Editing a nanobody against an ASCH domain-containing protein

The target is an ASCH domain-containing protein from candidate division MSBL1: MDRLFVPLKTEPFQWFRSGKKKWELRGISSQFNRDTVVPSRSVELRKGYNGESIWGIVDCVETFGSLESVVDNLDFRAIIPPTETRGGFLSRAKELLSGYDEFIAFRVLIEDKEK

The starting nanobody, numbered sequentially rather than by an antibody scheme, is: QVQLQESGGGLVQAGGSLRLSCAASGSTSSFDSMGWYRQAPGKQREFVAISFEDRTMYAGSVKGRFTISRDNAKNTVYLQMNSLEPEDTAVYYCNVLLNLRTYWGQGTQVTVSA

The predicted pose of the binder on its target:
């Protein structure tokens, strides 16, 4: 399919909408990997599976072998905006991505409805 | 298999205009997206403009000054660049997406003098 479907919980969805969140971080899976998440692919960010959507594109893509390397290379506040420290980010990310050994981060450029 | 040919770059004074073209060959299918990125010396490649489906998107720094368009019959994407500023100086790269594979042109230099 032409678009990358990204279902999100309410808070991450609102963070993208507000512009505070720039990067989506996922464990590598059949849905999210270097073959499916590619630059210039259109993205549908959807609140849950049945909620409203905002659209954008994948700007750039990075893969990581650990969450520590994510925070060493990316601004963690652009991933989980409420986190204020490296340790705070890691604690929340390890909980959210429990069970994954490899990670993919992609920056989403959101369509600007107001010119 | 997919090959991209950019043209239209060059040297222009601030306030001037240029039109970039990128012709894509090696596919009979329409491209899912066609767009432009740029890279200034010492900086990372950055998004400029993209055309996909019925949508266009622009980087904030070029919105209102640049216009992207495409001719699907020719598999060609254009970037009309008006009101150019020295900050627009960069190598401009064509980018296309087909079947989840991205293809990049070799780049064309745009230099905007004060």
């Amino acid at each position: 399919m032409d678009r990358l479907f990204v279902p999100l919980k309410t808070e991450p969805f609102q963070w993208f909408r507000s512009g505070k969140k720039k990067w989506e971080l996922r464990g590598i899976s059949s849905q999210f990997n270097r073959d499916t998440v590619v630059p210039s692919r259109s993205v549908e960010l959807r609140k849950g599976y049945n909620g409203e959507s905002i659209w954008g594109i994948v700007d750039c893509v990075e893969t990581f072998g650990s969450l520590e390397s994510v925070v060493d290379n990316l601004d963690f506040r652009a991933i989980i905006p409420p986190t204020e420290t490296r340790g705070g980010f890691l604690s929340r990310a390890k909980e959210l991505l429990s069970g994954y050994d490899e990670f993919i981060a992609f920056r989403v450029l959101i369509e600007d409805k107001e010119k | 298999q997919v090959q991209l040919q950019e043209s239209g770059g060059g040297l222009v004074q601030a306030g001037g205009s240029l039109r970039l073209s990128c012709a894509a060959s090696g596919s009979t299918s329409s491209f899912d997206s066609m767009g432009w990125y740029r890279q200034a010396p010492g900086k990372q490649r950055e998004f400029v403009a993209i055309s996909f489906e019925d949508r266009t998107m622009y980087a904030g720094s070029v919105k209102g000054r640049f216009t992207i368009s495409r001719d699907n019959a020719k598999n060609t994407v254009y970037l009309q660049m008006n009101s150019l500023e020295p900050e627009d100086t960069a190598v401009y790269y064509c980018n296309v997406l087909l079947n989840l594979r991205t293809y990049w042109g070799q780049g064309t230099q745009v230099t905007v003098s004060a």

All structures and binding outcomes here are computed estimates, and none has been measured.

1. How does D32Y/L100A, in CDR1 and CDR3, compare with the starting design? Prediction: Binding is weaker, and the starting design remains the current lead. Binder D32 lies against the target's like-charged D2, and L100 rests on target R41. Tyrosine removes the charge and alanine shortens the side chain, but the variant cannot be placed reliably, so their effects stay unresolved.

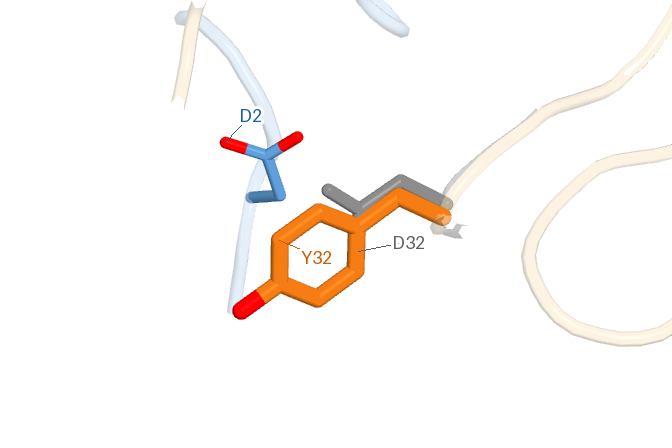
D32Y beside target D2, with the old side chain gray, the new one orange and target residues blue. Throughout, dashed lines are the polar contacts of just the one model drawn; the text follows the consensus of the predictions, so the two can differ.

2. What does R55V/L100W do? Prediction: It is expected to hurt badly and is dropped. Binder R55, in CDR2, lies on target W55 and forms a salt bridge with target E111. Valine cannot make that bridge, and tryptophan is much bulkier than L100. Either could explain why no dependable complex emerges.

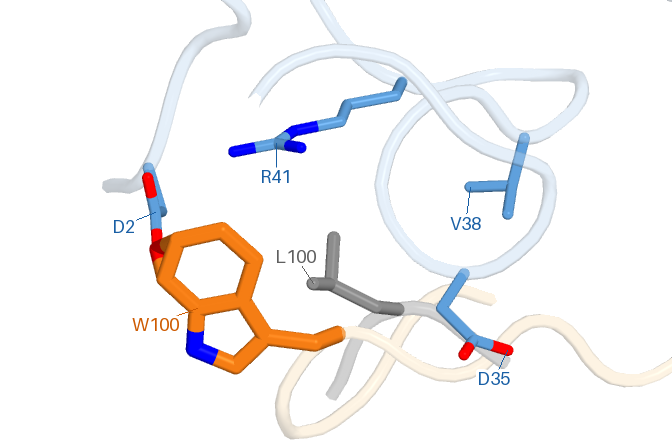
L100W with target D2, D35, V38 and R41.

3. How does F52Y/L100S fare? Prediction: Binding is far weaker, so the current lead stays. Binder F52, in CDR2, covers target S42 and I57. Both edits put a hydroxyl at a nonpolar contact, which may be costly to bury, but the variant's position is too uncertain to tell.

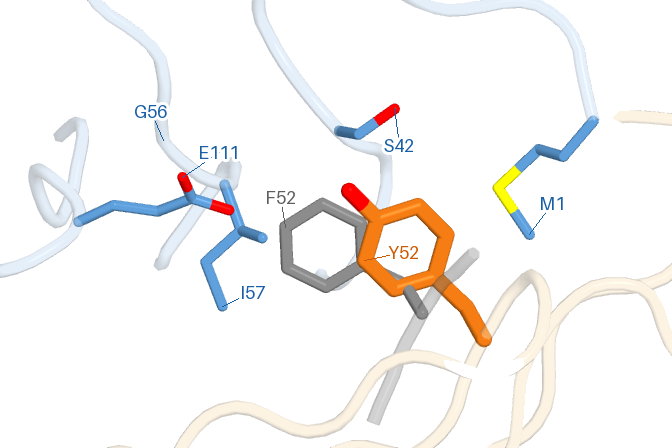
F52Y with target M1, S42, G56, I57 and E111.

4. What follows from R55N/L100F? Prediction: The pair is expected to reduce affinity sharply and is discarded. Asparagine lacks the charge for the bridge to target E111, while phenylalanine sets a rigid ring where leucine met target R41. No trustworthy docking separates the two effects.

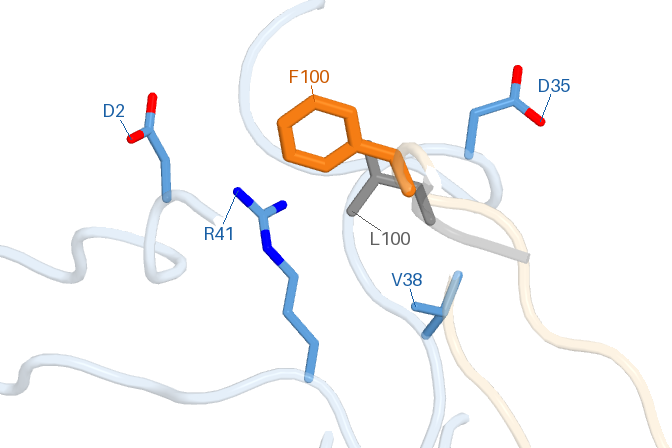
L100F with target D2, D35, V38 and R41.

5. What does L100I do alone? Prediction: Binding is much weaker, and leucine stays. Isoleucine is just as large and nonpolar but branches nearer the backbone, and the model no longer settles on a binding mode. This suggests that the contact with target R41, or the conformation of CDR3, depends on leucine's shape.

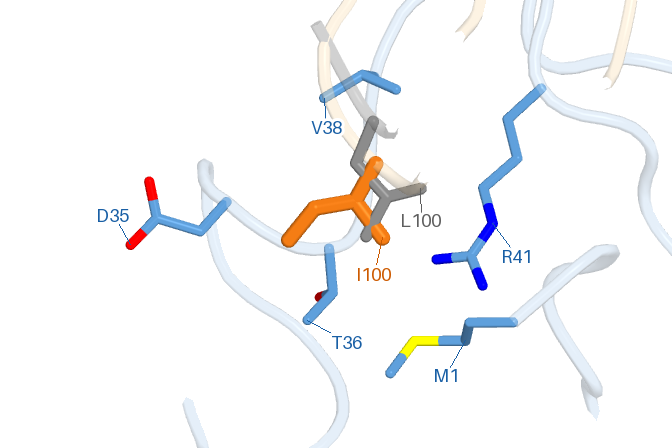
L100I with target M1, D35, T36, V38 and R41.

6. How does I50S, in CDR2, affect binding? Prediction: It is expected to hurt greatly and is not kept. Binder I50 sits against target S40 and I57. Small, polar serine probably leaves that space poorly filled, though the variant gives no reliable structure to check.

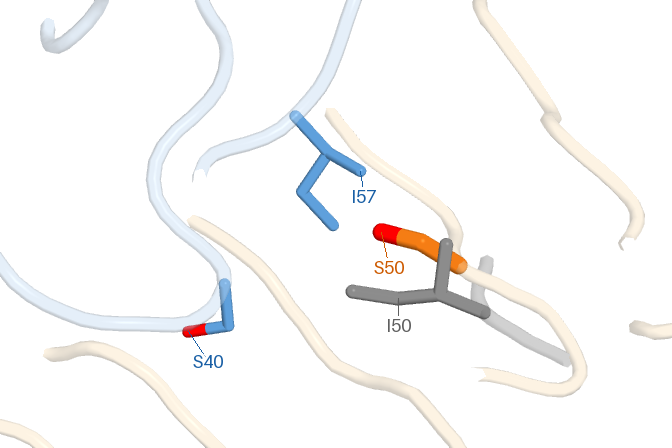
I50S with target S40 and I57.

7. What about R55P/M57N, both in CDR2? Prediction: Binding is far weaker, leaving the current lead unchanged. Binder M57 spans target G56, I57, L109 and E111, a partly hydrophobic surface that should suit asparagine poorly. Proline gives up the salt bridge and restricts the backbone. The placement is uncertain, and either edit may be responsible.

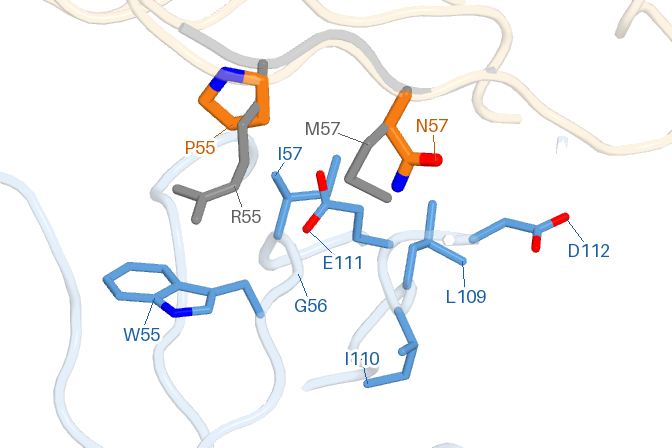
M57N and R55P laid onto the earlier design's pose, with target W55, G56, I57 and L109 through D112.

8. What is the effect of S33T, in CDR1? Prediction: It is expected to enhance affinity, and this variant becomes the current lead. Threonine keeps serine's hydrogen bond to the backbone of target S40 and adds a methyl group. Binder M57 gains contact with target I110 and L100 with target V38, while I50 leaves target S40. A subtle reseating may account for the gain.

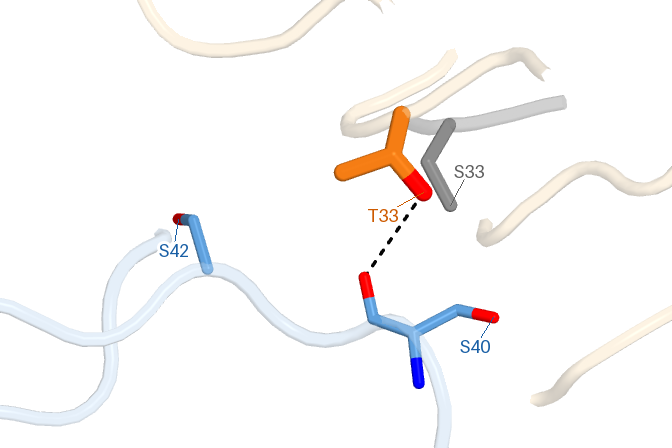
S33T with target S40 and S42.

9. How does I50E/T102I compare? Prediction: Binding is much weaker, and neither edit is kept. Binder I50 touches target I57, and T102, in CDR3, hydrogen-bonds to the backbone of target P39. Glutamate brings charge to a hydrophobic contact, and isoleucine removes the bonding hydroxyl. Without a credible complex, their costs cannot be separated.

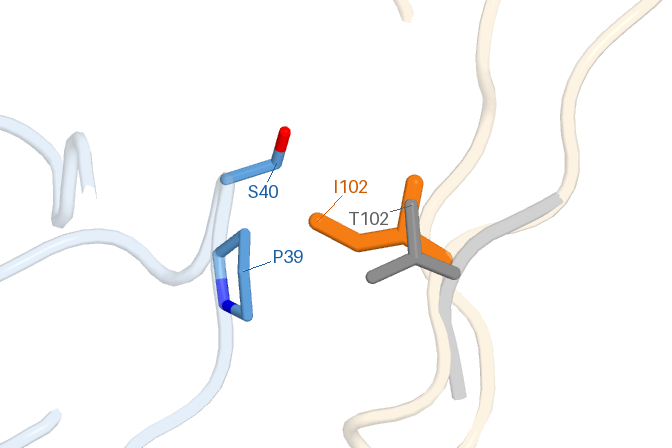
T102I laid onto the earlier design's pose, with target P39 and S40.

10. What does R55Y do? Prediction: It is expected to reduce affinity steeply, so arginine stays. Tyrosine could in principle stack on target W55, but it cannot form a salt bridge with target E111. The variant finds no clear binding position, suggesting that a ring is no substitute for a long, positive side chain.

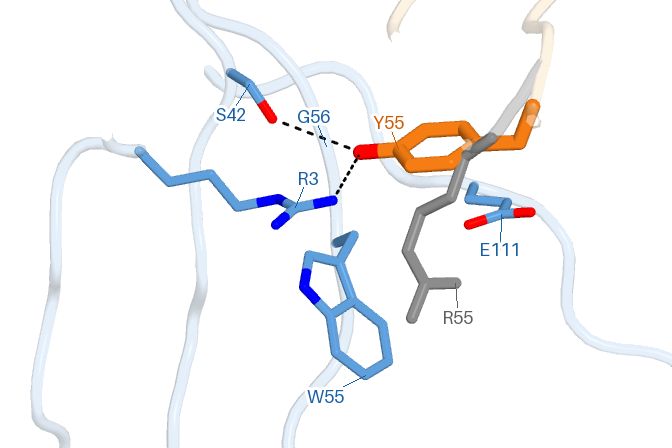
R55Y with target R3, S42, W55, G56 and E111.

11. How does F52L fare? Prediction: Binding is about the same, and the current lead keeps F52. Phenylalanine lies against target S42, W55 and I57, whereas leucine only grazes S42 and I57. Among other shifts, binder T33 loses its hydrogen bond, R55 gains one to target S42, and I50 returns to target S40. These changes may offset one another.

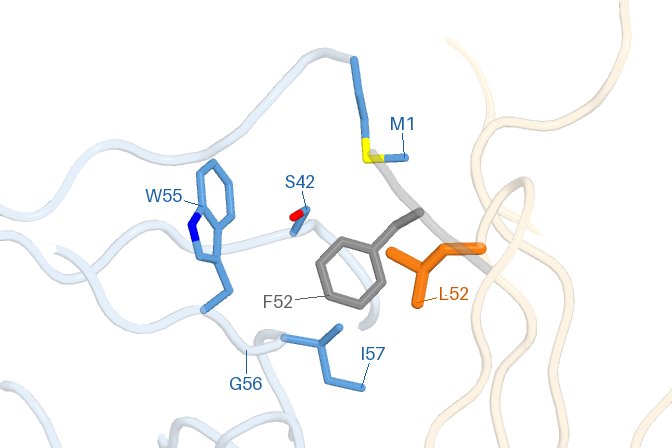
F52L with target M1, S42, W55, G56 and I57.

12. What happens with L100N? Prediction: Binding is far weaker, and the edit is dropped. Binder L100 now rests on target V38 and R41. Asparagine branches like leucine but is polar, and its variant cannot be docked with any certainty. The site seems to need nonpolar character as well as shape.

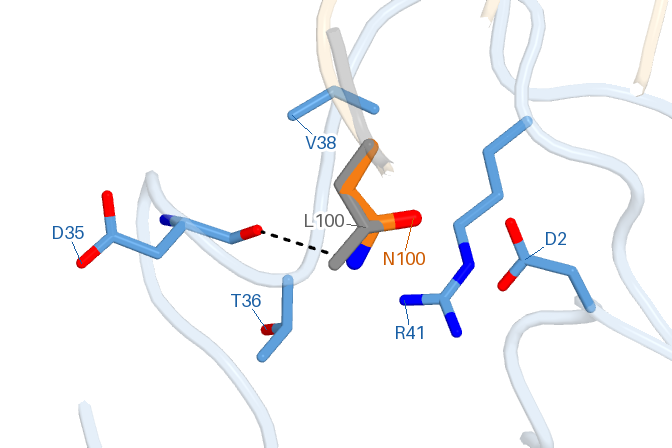
L100N with target D2, D35, T36, V38 and R41.

13. What comes of E53K/L97T, in CDR2 and CDR3? Prediction: The pair is expected to hurt severely and is set aside. Binder E53 contacts target W55, and L97 leans on target R41. One edit reverses a charge and the other shortens a hydrophobic side chain. The resulting complex is too doubtful to show which matters.

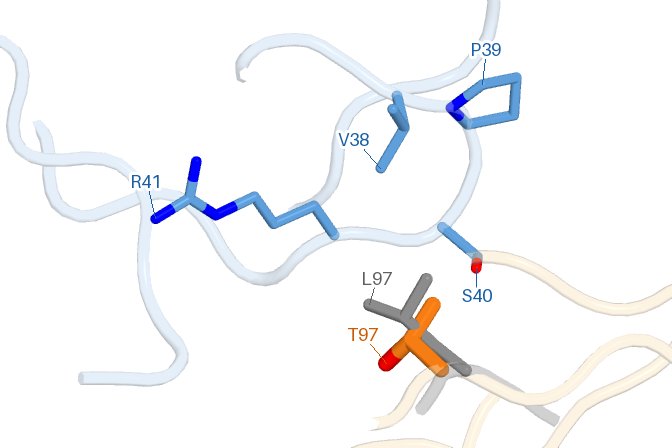
L97T with target V38, P39, S40 and R41.

14. How does F52L/L100G compare? Prediction: Binding is much weaker, so the current lead stands. L52 again only skims target S42 and I57. G100 loses leucine's hold on target R41 and merely brushes target M1, D35 and V38, and the binder shifts. Since F52L alone was neutral, removing the side chain at 100 is the likely cause.

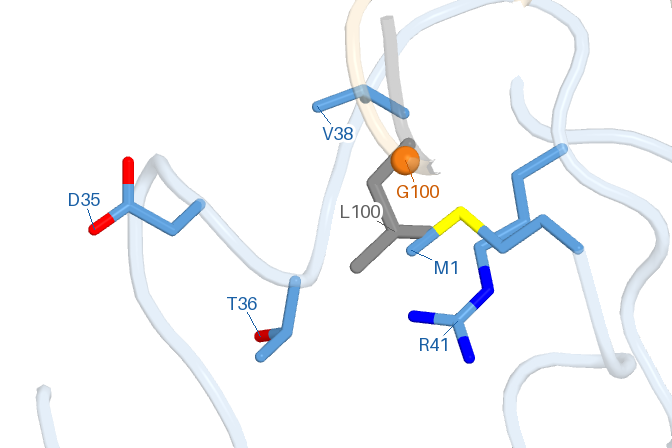
L100G with target M1, D35, T36, V38 and R41.

15. What does L100D do? Prediction: It is expected to reduce affinity greatly and is not adopted. Aspartate might pair with target R41, but no well-defined complex forms in the model. Leucine's nonpolar contact with target V38 and R41 appears to be worth more than an opposite charge.

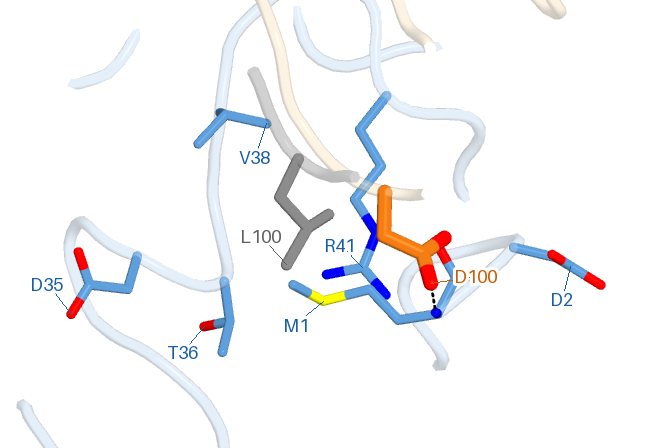
L100D with target M1, D2, D35, T36, V38 and R41.

16. What is the effect of T33A/E53T? Prediction: Binding is stronger, and both edits enter the current lead. A33 gives up the hydrogen bond to target S40 and scarcely reaches it, while T53 loses glutamate's contact with target W55. Elsewhere, binder R55 hydrogen-bonds to target S42, I50 trades target I57 for S40, and D32 is no longer close to the charge of target D2. Smaller side chains may let their neighbors settle better, but neither edit can be credited alone.

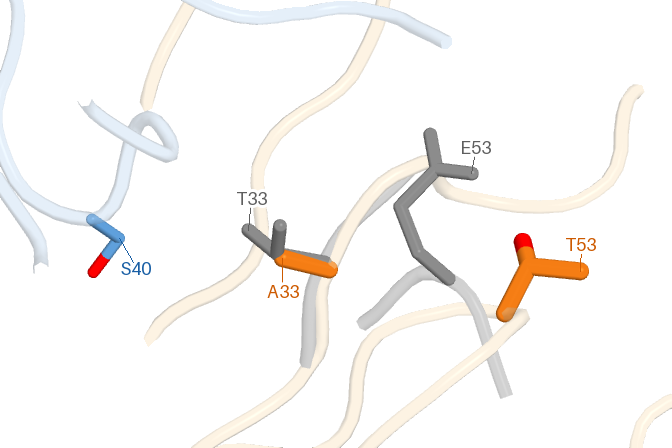
E53T and T33A with target S40, the old binder laid onto the new pose.

17. How does S30I/T102I, in CDR1 and CDR3, fare? Prediction: It is expected to help, and both edits join the current lead. Binder position 30 has no lasting target contact before or after. I102 stays against target P39, a suitable nonpolar partner, but loses threonine's contact with target V38. Binder D54 reaches target M1 and R55 hydrogen-bonds to the backbone of target G56, although D32 again nears target D2. The gain may be indirect and cannot be assigned to either edit.

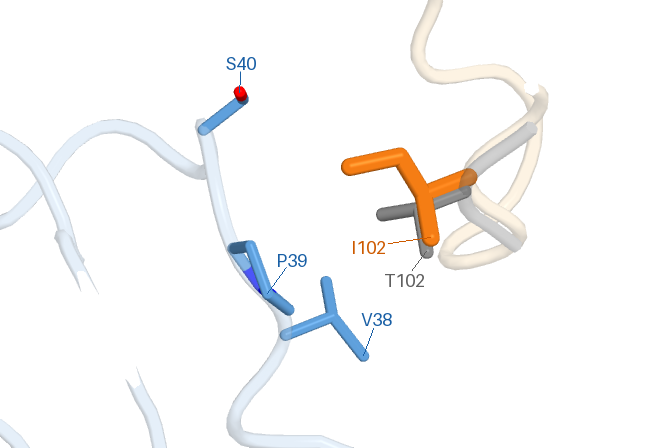
T102I with target V38, P39 and S40.

18. What does R55S do? Prediction: Binding is far weaker, and arginine is retained. Binder R55 hydrogen-bonds to target S42 and the G56 backbone, lies along target W55 and E111, and forms the salt bridge to E111. Serine keeps none of these, probably because it lacks both reach and charge.

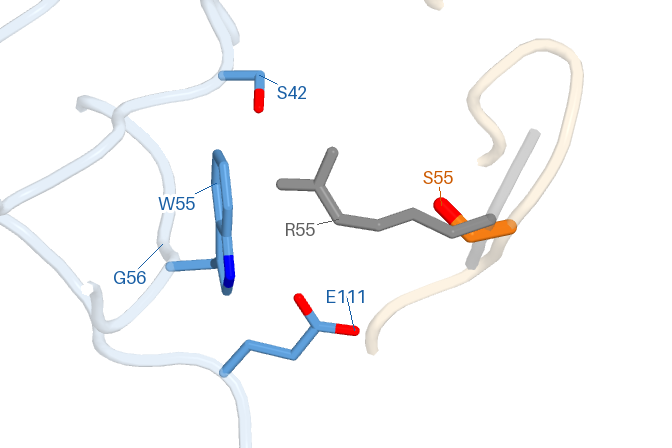
R55S with target S42, W55, G56 and E111.

19. What follows from A33T/I50H? Prediction: The pair is expected to hurt greatly and is discarded. T33, like alanine, hardly meets target S40. H50 keeps isoleucine's contact with S40 and adds a hydrogen bond, but binder D54 loses target M1 and R55 loses its bond to target G56. Histidine may disturb the fit of CDR2, though its effect is not isolated.

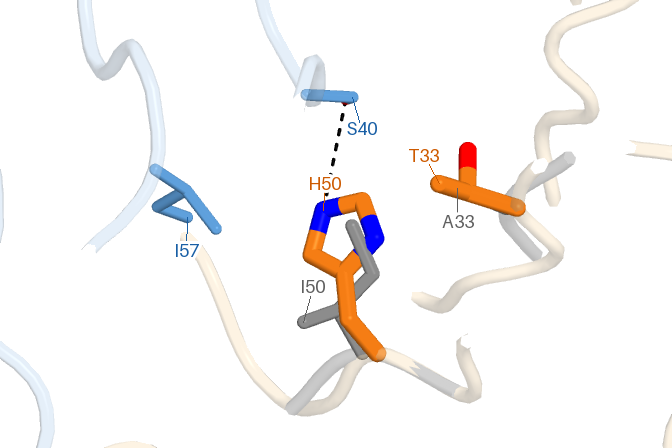
I50H and A33T with target S40 and I57.

The best design overall comes from variant 17. It carries S30I/S33A/E53T/T102I, and its predicted binding is far stronger than that of the start: QVQLQESGGGLVQAGGSLRLSCAASGSTSIFDAMGWYRQAPGKQREFVAISFTDRTMYAGSVKGRFTISRDNAKNTVYLQMNSLEPEDTAVYYCNVLLNLRIYWGQGTQVTVSA

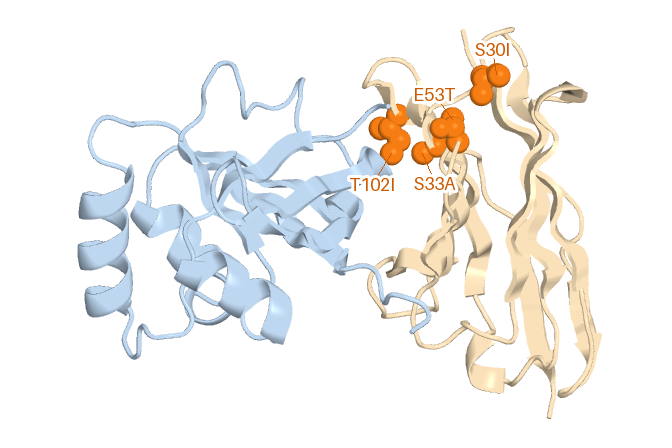
The whole final complex, with the target pale blue, the binder pale orange and side chains that differ from the start as orange spheres.

The predictions favor a binder that covers the target's P39 to S42, W55 to I57, L109 and E111. Binder position 55 calls for arginine, long and positive enough to bridge to target E111 while bonding to target S42 and G56. Position 100 calls for leucine against target R41, where even isoleucine fares poorly. Every variant that replaces either residue has weaker predicted binding.

Position 50 appears to suit a nonpolar side chain beside target S40, and position 52 accepts phenylalanine or leucine near target S42 and I57. Binder M57 and L97, changed only in paired edits, add nonpolar contact with target I57 and L109 and with target R41, respectively. In the framework, F47 also covers target I57 and L109, while Y37 joins CDR3's N95 in hydrogen-bonding to target S40, though none of these three is tested.

The modelled gains come from A33 together with T53, and from I30 together with I102, with the main contacts left in place. The predictions argue against polar or charged replacements at 50 and 100, against shortening or neutralizing R55, and against assuming that an added hydrogen bond will make a design better.